# Reading the interface between a nanobody and QueH

The target is QueH, a bacterial epoxyqueuosine reductase that completes the synthesis of the modified tRNA nucleoside queuosine. The site combines a beta strand, whose backbone is available for hydrogen bonding, with neighbouring helices that present both charged and nonpolar side chains.

Target sequence: MKEKLLLHSCCGPCSTACIERLFPDYEITVFYYNPCITDTEEYMKRRESQIRFIEAMNRQHEAPEDRIRFADGDRDTEEYFRRVRGLEQEPEGGARCTVCFRQRLEESARYAKEHGFPLFTTTLTVSPHKDYPLISGIGKDIARETEGVEFLDIDFKKKAGFQRSVALSKEYGLYRQNFCGCEFSRRV

Starting nanobody sequence: QVQLQESGGGLVQPGGSLRLSCAASGGEFSFMSMSWVRQAPGEGREWVSSIDGTGKYTFYADSVKGRFTIARDNVKNTLYLLMDSLKSDDTAVYYCAKSTMIIGDGGGEHWGQGTQVTVSS

Predicted structure:
């Protein structure tokens, strides 16, 4: 019997290798929650890419217990702006990104608790540009504060996770973004 | 705090058709994924169909696939369920919901009051 897992996803390409690694052991629900992507077109492109991958995987795996589910989180852009107020000039990877990671992981844990997921994790750790110890620490702190929900602590970069995500993204023809999605990380 | 109001239910003969509507207010409807869920007397809620915020991606339970069509009008903030080839098994109260689960069974927040569909000869 596969364990139920909520997988927070920042984008379709990032999720590909993560899903592939988790698939044998977990009943996966992908949770798309990215309030930092305030540009509507970019938000919708990334969401579409995620849905396309899930549908492609489900067409290849017909057993009901192998079905990958998709949960569409709220946009919450105004809450994002409220949380990062005063941090707009921080460099990528600085205090603003820490706040962004926390917002996404907090909502993932809340959703997991309310919808009966004993476990959650995140695709954020697949990126070579993101700080695994920081993300892991935030996830563990949130799990301690959220009764009945545990954080599955995985560094998805390991076992060539990023390279695998690039390969799978090409195989499935997924939209690959050219920036992190945060408007404050776009510099002239 | 989206507010949802369903309408369009009624009594229909087997093989008949109905169009359900769900009027939304108090939120940004065009970004919300939406679902139709039904509940027959004495039974749990059964997911029927979901649609993403753009209207591009639609999903159906196997029991209604090919007979029901979900659609949305983001200008009018209205969700629709077009039901064709109705069967007695489709008799239920139909609810629209802000959906959190659009690939998979059920999963909704902020439910409406429902509209009754009765399929009877």
């Amino acid at each position: 019997m596969k364990e139920k897992l909520l997988l927070h996803s920042c984008c379709g390409p990032c999720s590909t290798a993560c899903i592939e690694r988790l698939f044998p052991d977990y009943e996966i629900t992908v949770f798309y929650y990215n309030p930092c992507i305030t540009d509507t077109e970019e938000y919708m492109k990334r969401r579409e890419s995620q849905i396309r991958f899930i549908e492609a995987m489900n067409r290849q795996h017909e057993a009901p217990e192998d079905r990958i589910r998709f949960a569409d989180g709220d946009r919450d852009t105004e809450e994002y702006f409220r949380r990062v107020r005063g941090l707009e000039q921080e460099p990528e990877g600085g205090a603003r990104c820490t706040v962004c990671f926390r917002q996404r992981l907090e909502e993932s844990a809340r959703y997991a608790k309310e919808h009966g997921f004993p476990l959650f994790t995140t695709t954020l750790t697949v990126s070579p540009h993101k700080d695994y110890p920081l993300i892991s620490g935030i996830g563990k702190d949130i799990a301690r504060e959220t009764e009945g929900v545990e954080f599955l602590d995985i560094d998805f970069k390991k076992k060539a996770g990023f390279q695998r995500s690039v390969a799978l993204s090409k195989e499935y023809g997924l939209y690959r973004q050219n920036f992190c999605g945060c408007e404050f990380s776009r510099r002239v | 705090q989206v507010q949802l109001q369903e309408s369009g239910g009624g009594l229909v003969q087997p093989g008949g058709s109905l169009r359900l509507s769900c009027a939304a207010s108090g939120g940004e409807f065009s970004f919300m994924s939406m679902s139709w869920v039904r509940q027959a007397p004495g039974e749990g809620r059964e997911w029927v169909s979901s649609i993403d915020g753009t209207g591009k991606y639609t999903f159906y339970a196997d029991s209604v696939k090919g007979r029901f069509t979900i659609a949305r009008d983001n200008v009018k903030n209205t969700l629709y369920l077009l039901m064709d080839s109705l069967k007695s098994d489709d008799t239920a109260v139909y609810y629209c919901a802000k959906s959190t689960m659009i690939i998979g069974d059920g999963g909704g927040e902020h439910w409406g009051q429902g509209t009754q569909v009765t399929v009877s000869s």

Numbering runs sequentially along each chain and follows no antibody scheme. However plausible they look, all structures and binding effects here are computed, not measured.

In the starting model, binder residues 100 to 103 in CDR3 lie along the target strand from Arg69 to Asp72. The binder's CDR2 faces the target helix bearing Arg47, Glu48 and Ile51, while CDR1 reaches target Asp72. Each variant is built on and compared with the incumbent, the best design so far, and its replacements are carried forward only if it ranks higher.

## CDR3 on the strand and CDR2 on the helix

Relative to the incumbent, is the T100V variant predicted to be a tighter or a looser binder? Far looser. Binder Thr100 makes a backbone hydrogen bond with target Asp72, and it both rests against and hydrogen-bonds to target Tyr111. Valine has a similar shape but no hydroxyl, so losing the bond to Tyr111 is a likely cause, although the variant cannot be placed reliably on the target.

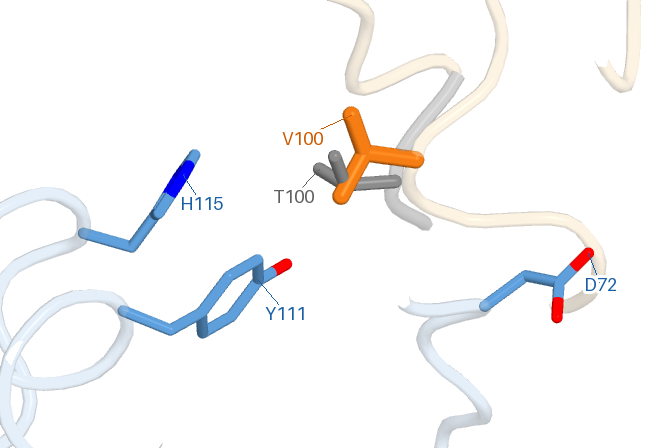
T100V is shown near target Asp72, Tyr111 and His115, with the old side chain gray, the new one orange and target residues blue. Each close-up shows one of several predicted models, with close polar atoms joined by dashes; the description keeps to bonds found in a majority of the models.

How does predicted affinity change with T54N+I103F? It falls steeply. Binder Thr54 in CDR2 touches target Met44, while binder Ile103 nestles among target Ile54, Arg69 and Phe70 and pairs its backbone with Phe70. No dependable binding geometry emerges. A phenyl ring may be too bulky at position 103, but this variant alone cannot separate the two replacements.

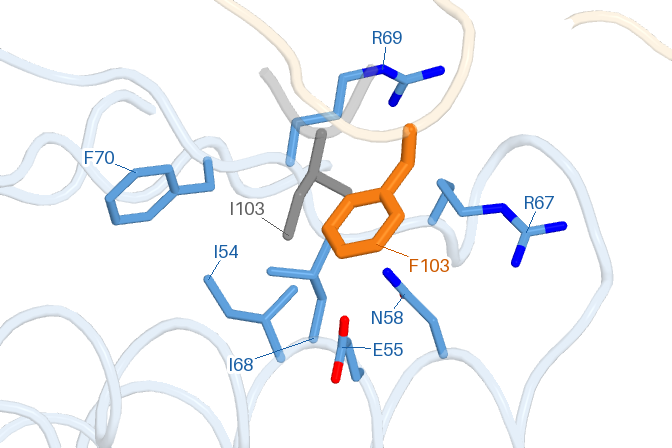
I103F is shown among target residues including Ile54, Arg69 and Phe70.

How is the computed favourability of binding affected by K56Y? It goes down. Binder Lys56 in CDR2 forms a salt bridge with target Glu48. The variant's position is uncertain, but a neutral tyrosine cannot supply that charge pairing, which plausibly explains the loss.

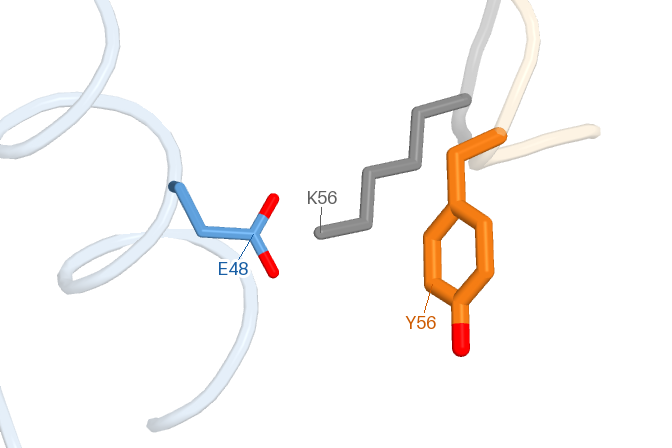
K56Y is shown beside target Glu48.

Is I102F+I103H predicted to strengthen or weaken binding? It is predicted to weaken it greatly. Both binder isoleucines lie against target Phe70 and hydrogen-bond to its backbone. Rings in their place, one of them polar, may disturb this close pairing. With no trustworthy model of the complex, neither replacement can be singled out.

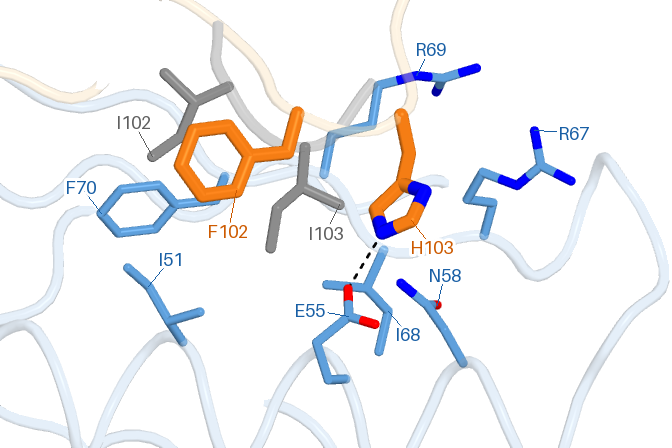
I102F+I103H is shown with target residues including Ile51, Arg69 and Phe70.

Would you expect M101V to make the binder stick better? No, predicted binding gets worse. Binder Met101 stretches across target Thr29, Arg69 and Ala71, all in strands. A short, branched valine probably cannot cover the same surface, though its contacts remain unresolved.

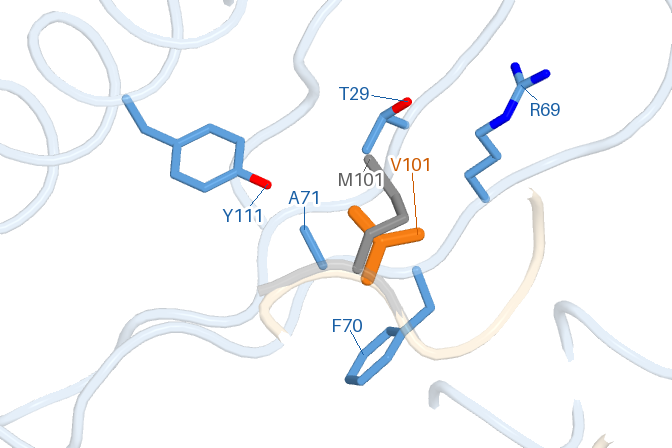
M101V is shown with target residues including Thr29, Arg69 and Ala71.

Is predicted binding gained or reduced with I103V? Reduced. Valine keeps the branching and nonpolar character of binder Ile103 but is one carbon smaller. The modelled arrangement is unreliable, so poorer filling of the space among target Ile54, Arg69 and Phe70 is only an inference.

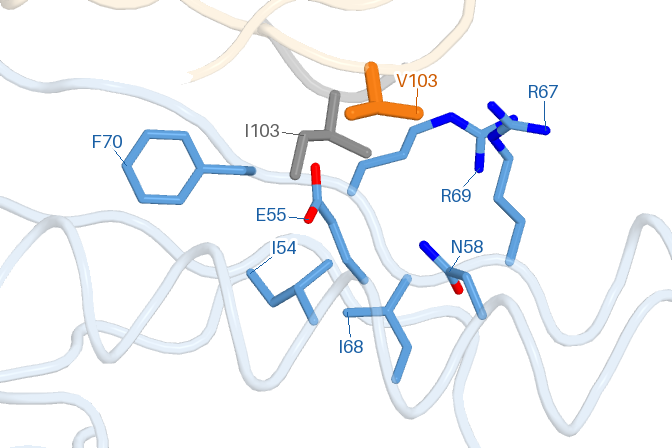
I103V is shown with target residues including Ile54, Asn58, Arg69 and Phe70.

## Around target Arg47 and Asp72

Is the S33K variant modelled as a tighter or a looser binder than the incumbent? Looser. Binder Ser33 in CDR1 hydrogen-bonds to target Asp72. Lysine might seem a natural partner for that acid, yet the variant settles into no convincing pose. Its length, or repulsion from nearby target Arg47, may be responsible.

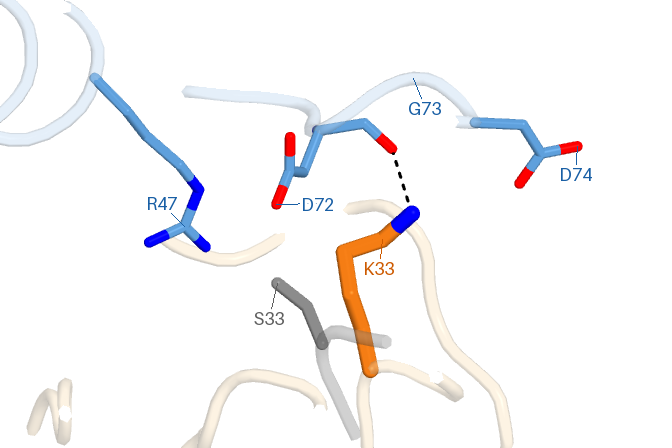
S33K is shown near target Arg47, Asp72, Gly73 and Asp74.

What happens to predicted affinity with T54N alone? It holds about steady, and the incumbent stays. Binder Asn54 only grazes target Met44, where threonine sat snugly. The salt bridge from binder Asp52 to target Arg47 disappears, as do hydrogen bonds from binder Tyr57 to target Glu48 and from binder Thr100 to target Tyr111. Binder Phe31 gains a backbone hydrogen bond to target Arg47. These shifts do not readily explain the even outcome, but that outcome suggests I103F drove the loss in T54N+I103F.

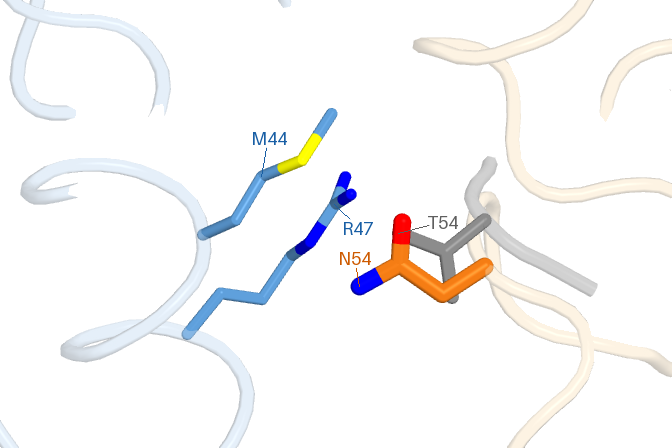
T54N is shown beside target Met44 and Arg47.

What does S33N do to the computed favourability of binding? It goes up, and this variant becomes the incumbent. Binder Asn33 keeps serine's hydrogen bond to target Asp72 and adds one to target Arg47. An amide can donate to an acid while accepting from arginine, which probably suits this spot. Elsewhere, binder Tyr57 gains contact with target Glu55 but loses its hydrogen bond to target Glu48, and binder Phe31 and Thr54 lose their packing against target Arg75 and Met44, respectively.

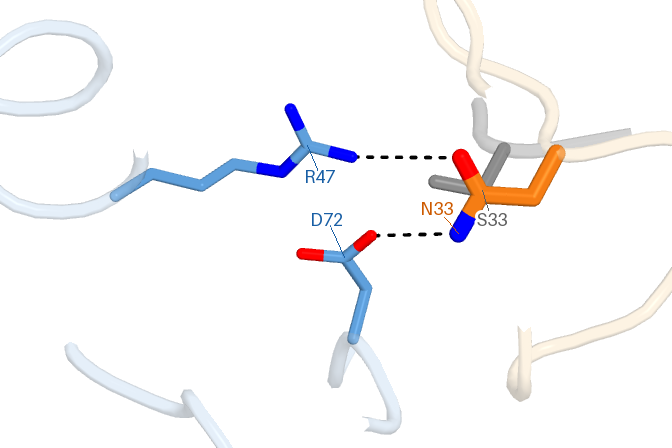
S33N is shown with target Arg47 and Asp72.

## CDR3 near target Tyr111

Is E109V predicted to strengthen or weaken binding? It is predicted to strengthen it, so E109V joins S33N in the incumbent. Binder Glu109 in CDR3 only brushes target His115, and valine makes no lasting contact, so no new interaction explains the gain. In the starting model, Glu109 lies near target Glu114, which makes relief of charge repulsion a possibility.

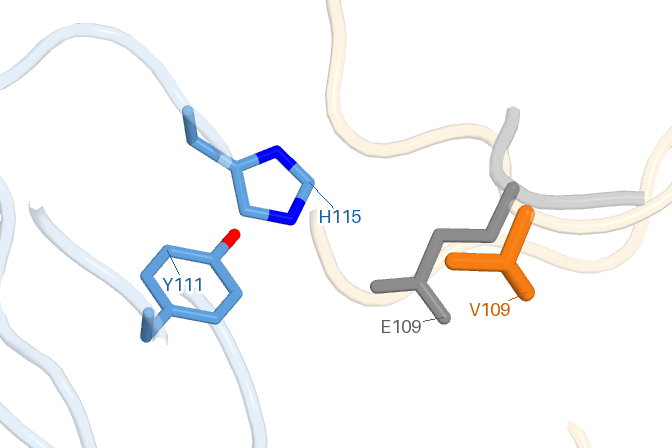
E109V is shown with target Tyr111 and His115.

Does M101I make the binder stick better in the model? No, it makes predicted binding much worse. Where binder Met101 spans target Thr29, Arg69 and Ala71, isoleucine retains only Ala71, and binder Phe59 also loses contact with target Glu55. Together with M101V, this suggests that being nonpolar is not enough here, and that methionine's reach and flexibility matter.

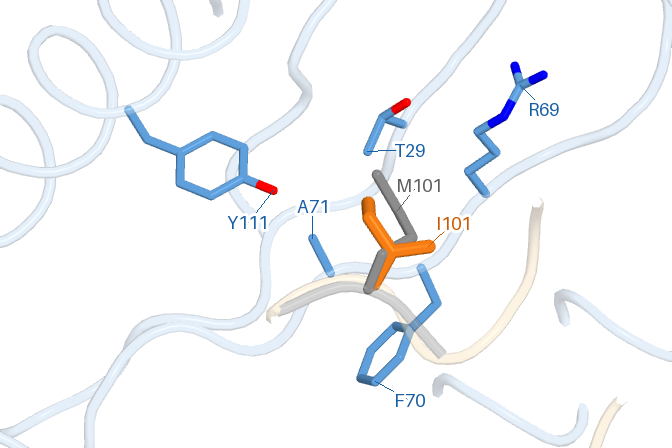
M101I is shown with target residues including Thr29, Arg69 and Ala71.

Is modelled binding gained or reduced with Y57K+M101K? Sharply reduced. In the incumbent, binder Tyr57 leans on target Ile51, and binder Met101 covers target Thr29, Arg69 and Ala71. Both replacements put charge where a neutral side chain was packed, and binder Lys101 might also repel target Arg69. No credible pose results, and the share of each replacement is unknown.

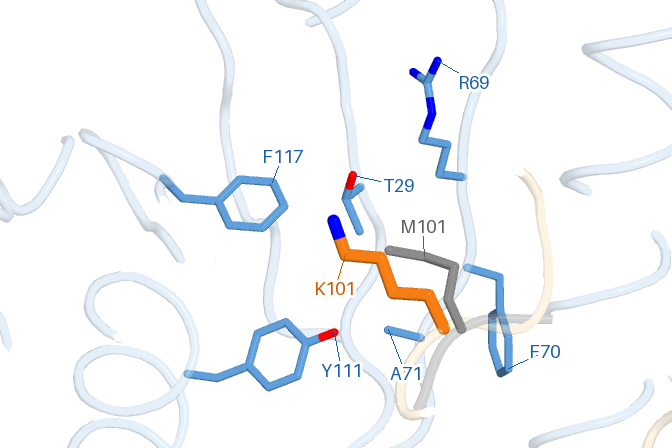
M101K is shown with the variant laid onto the earlier design's pose, near target residues including Thr29, Arg69 and Ala71.

Compared with the incumbent, is the T100Y variant expected to bind more tightly or more loosely? Much more loosely. The compact binder Thr100 fits against target Tyr111 while its backbone pairs with target Asp72. Tyrosine also has a hydroxyl, but carries it at the far end of a large ring. Crowding and a misplaced hydroxyl are reasonable guesses, as the bound structure is uncertain.

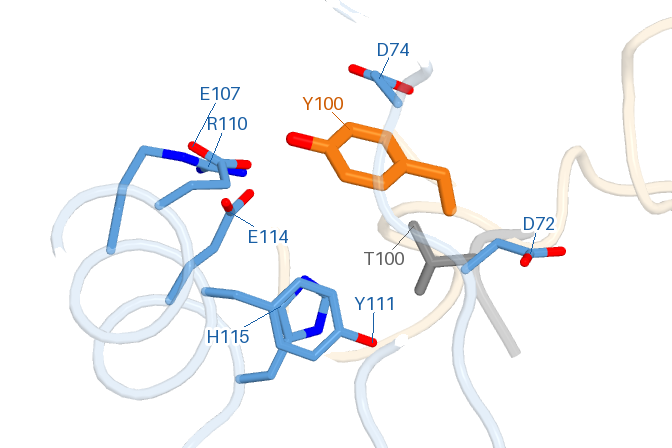
T100Y is shown with the variant laid onto the earlier design's pose, near target residues including Asp72, Tyr111 and Glu114.

## The helical surfaces facing CDR2 and CDR3

What change in predicted affinity follows from E28D+Y57F? It rises, and both replacements pass into the incumbent. Binder position 28 in CDR1 has no persistent target contact with either acid. Binder Phe57 lies against target Glu48 and Ile51, whereas the preceding tyrosine engages only Ile51. Better seating of the ring is a plausible explanation, but neither replacement is tested alone.

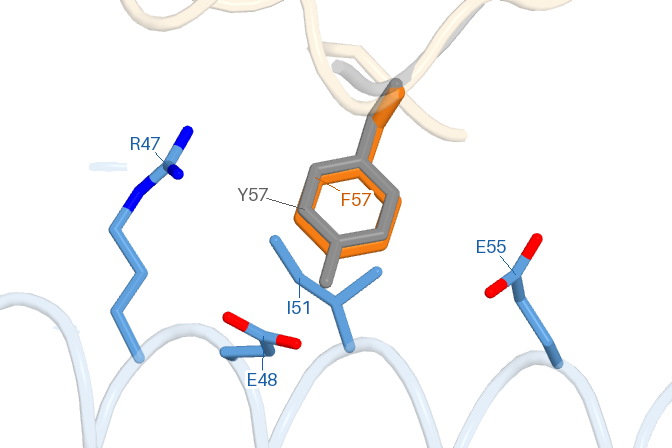
Y57F is shown with target Arg47, Glu48, Ile51 and Glu55.

How does T100V affect the computed favourability of binding in this newer incumbent? It goes down a long way. Binder Val100 keeps the backbone bond with target Asp72 and still touches target Tyr111, but the hydrogen bond to Tyr111 is gone. A salt bridge gained between binder Lys98 and target Asp74 does not make up the difference. This supports the inference that threonine's hydroxyl matters beyond its shape.

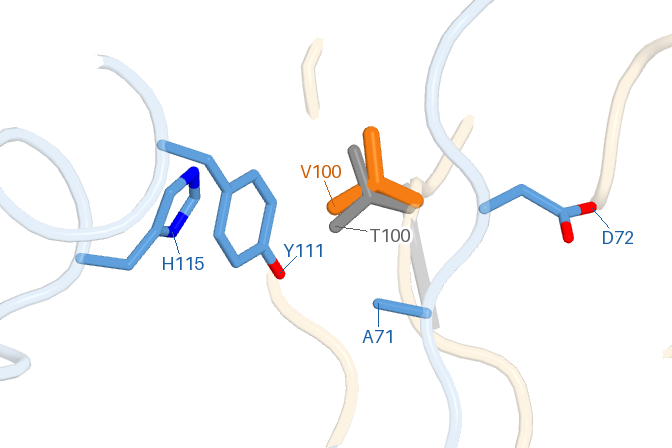
T100V is shown with target Ala71, Asp72, Tyr111 and His115.

Should F57L+T100N be expected to help the binder stick? No, predicted binding becomes far worse. Binder Leu57 touches target Ile51 but no longer Glu48. Binder Asn100 keeps the backbone bond with target Asp72 but loses both packing and hydrogen bonding with target Tyr111. Binder Lys56 also loses its salt bridge to target Glu48, and binder Asp52 its packing against target Arg47, although binder Met101 gains contact with target Thr29. Both loops appear disturbed, so either replacement could contribute.

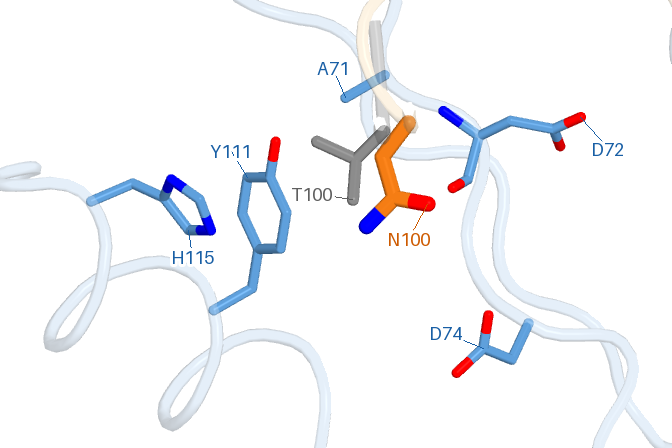
T100N is shown with target residues including Asp72 and Tyr111.

Is predicted binding gained or reduced with G108Y? Gained, and the replacement is kept. Binder Gly108 in CDR3 has no stable target contact, and tyrosine merely skims target His115. So faint a touch hardly explains the gain. Replacing a flexible glycine may steady the loop, but that is conjecture.

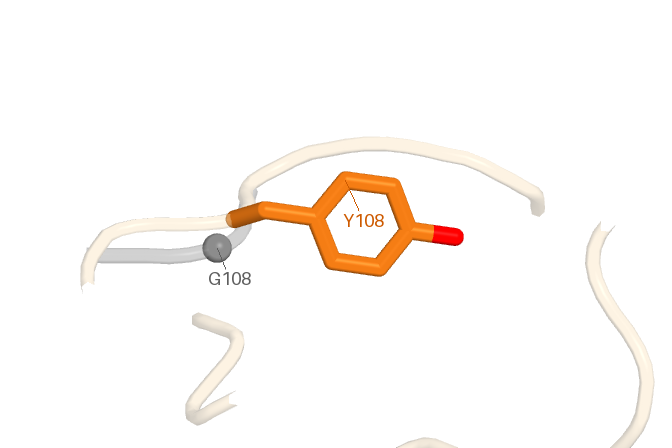
G108Y is shown with no target residue close enough to be drawn.

## The whole interface

The best design overall carries E28D+S33N+Y57F+G108Y+E109V. It is predicted to bind far better than the starting nanobody, and its interface is modelled with confidence.

Final nanobody sequence: QVQLQESGGGLVQPGGSLRLSCAASGGDFSFMNMSWVRQAPGEGREWVSSIDGTGKFTFYADSVKGRFTIARDNVKNTLYLLMDSLKSDDTAVYYCAKSTMIIGDGGYVHWGQGTQVTVSS

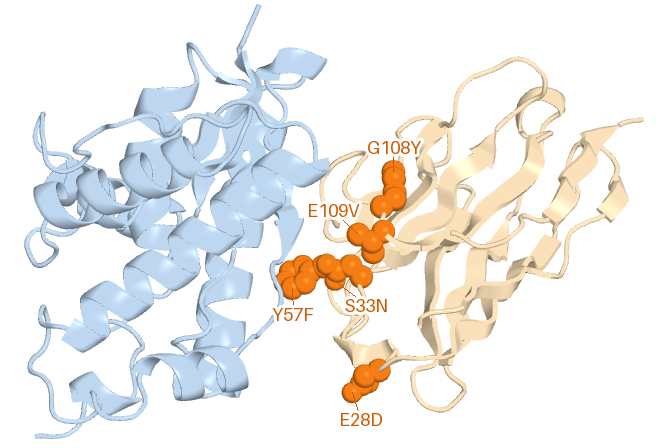
The final complex is shown with the target pale blue, the binder pale orange and the side chains that differ from the start as orange spheres.

The predictions favour a CDR3 whose backbone pairs with target Phe70 and Asp72. Along this stretch, the binder does best with a small hydroxyl-bearing threonine at 100 for target Tyr111, a long, flexible methionine at 101 over target Arg69 and Ala71, and isoleucines at 102 and 103 against target Phe70, the latter also reaching target Ile54.

Around that core, they favour an amide at binder position 33, which hydrogen-bonds to target Asp72 in the final model. Binder Asp52 and Lys56 supply complementary charges for target Arg47 and Glu48, while the rings of binder Phe57 and Phe59 cover target Glu48, Ile51 and Glu55. At the rim, the models prefer tyrosine to glycine at binder position 108 and valine to glutamate at 109.

On the binder, the predictions argue against lysine at 33, giving up the positive charge at 56, removing or relocating the hydroxyl at 100, and beta-branched side chains at 101. They also disfavour shrinking Ile103 and, less certainly, putting a ring in its place.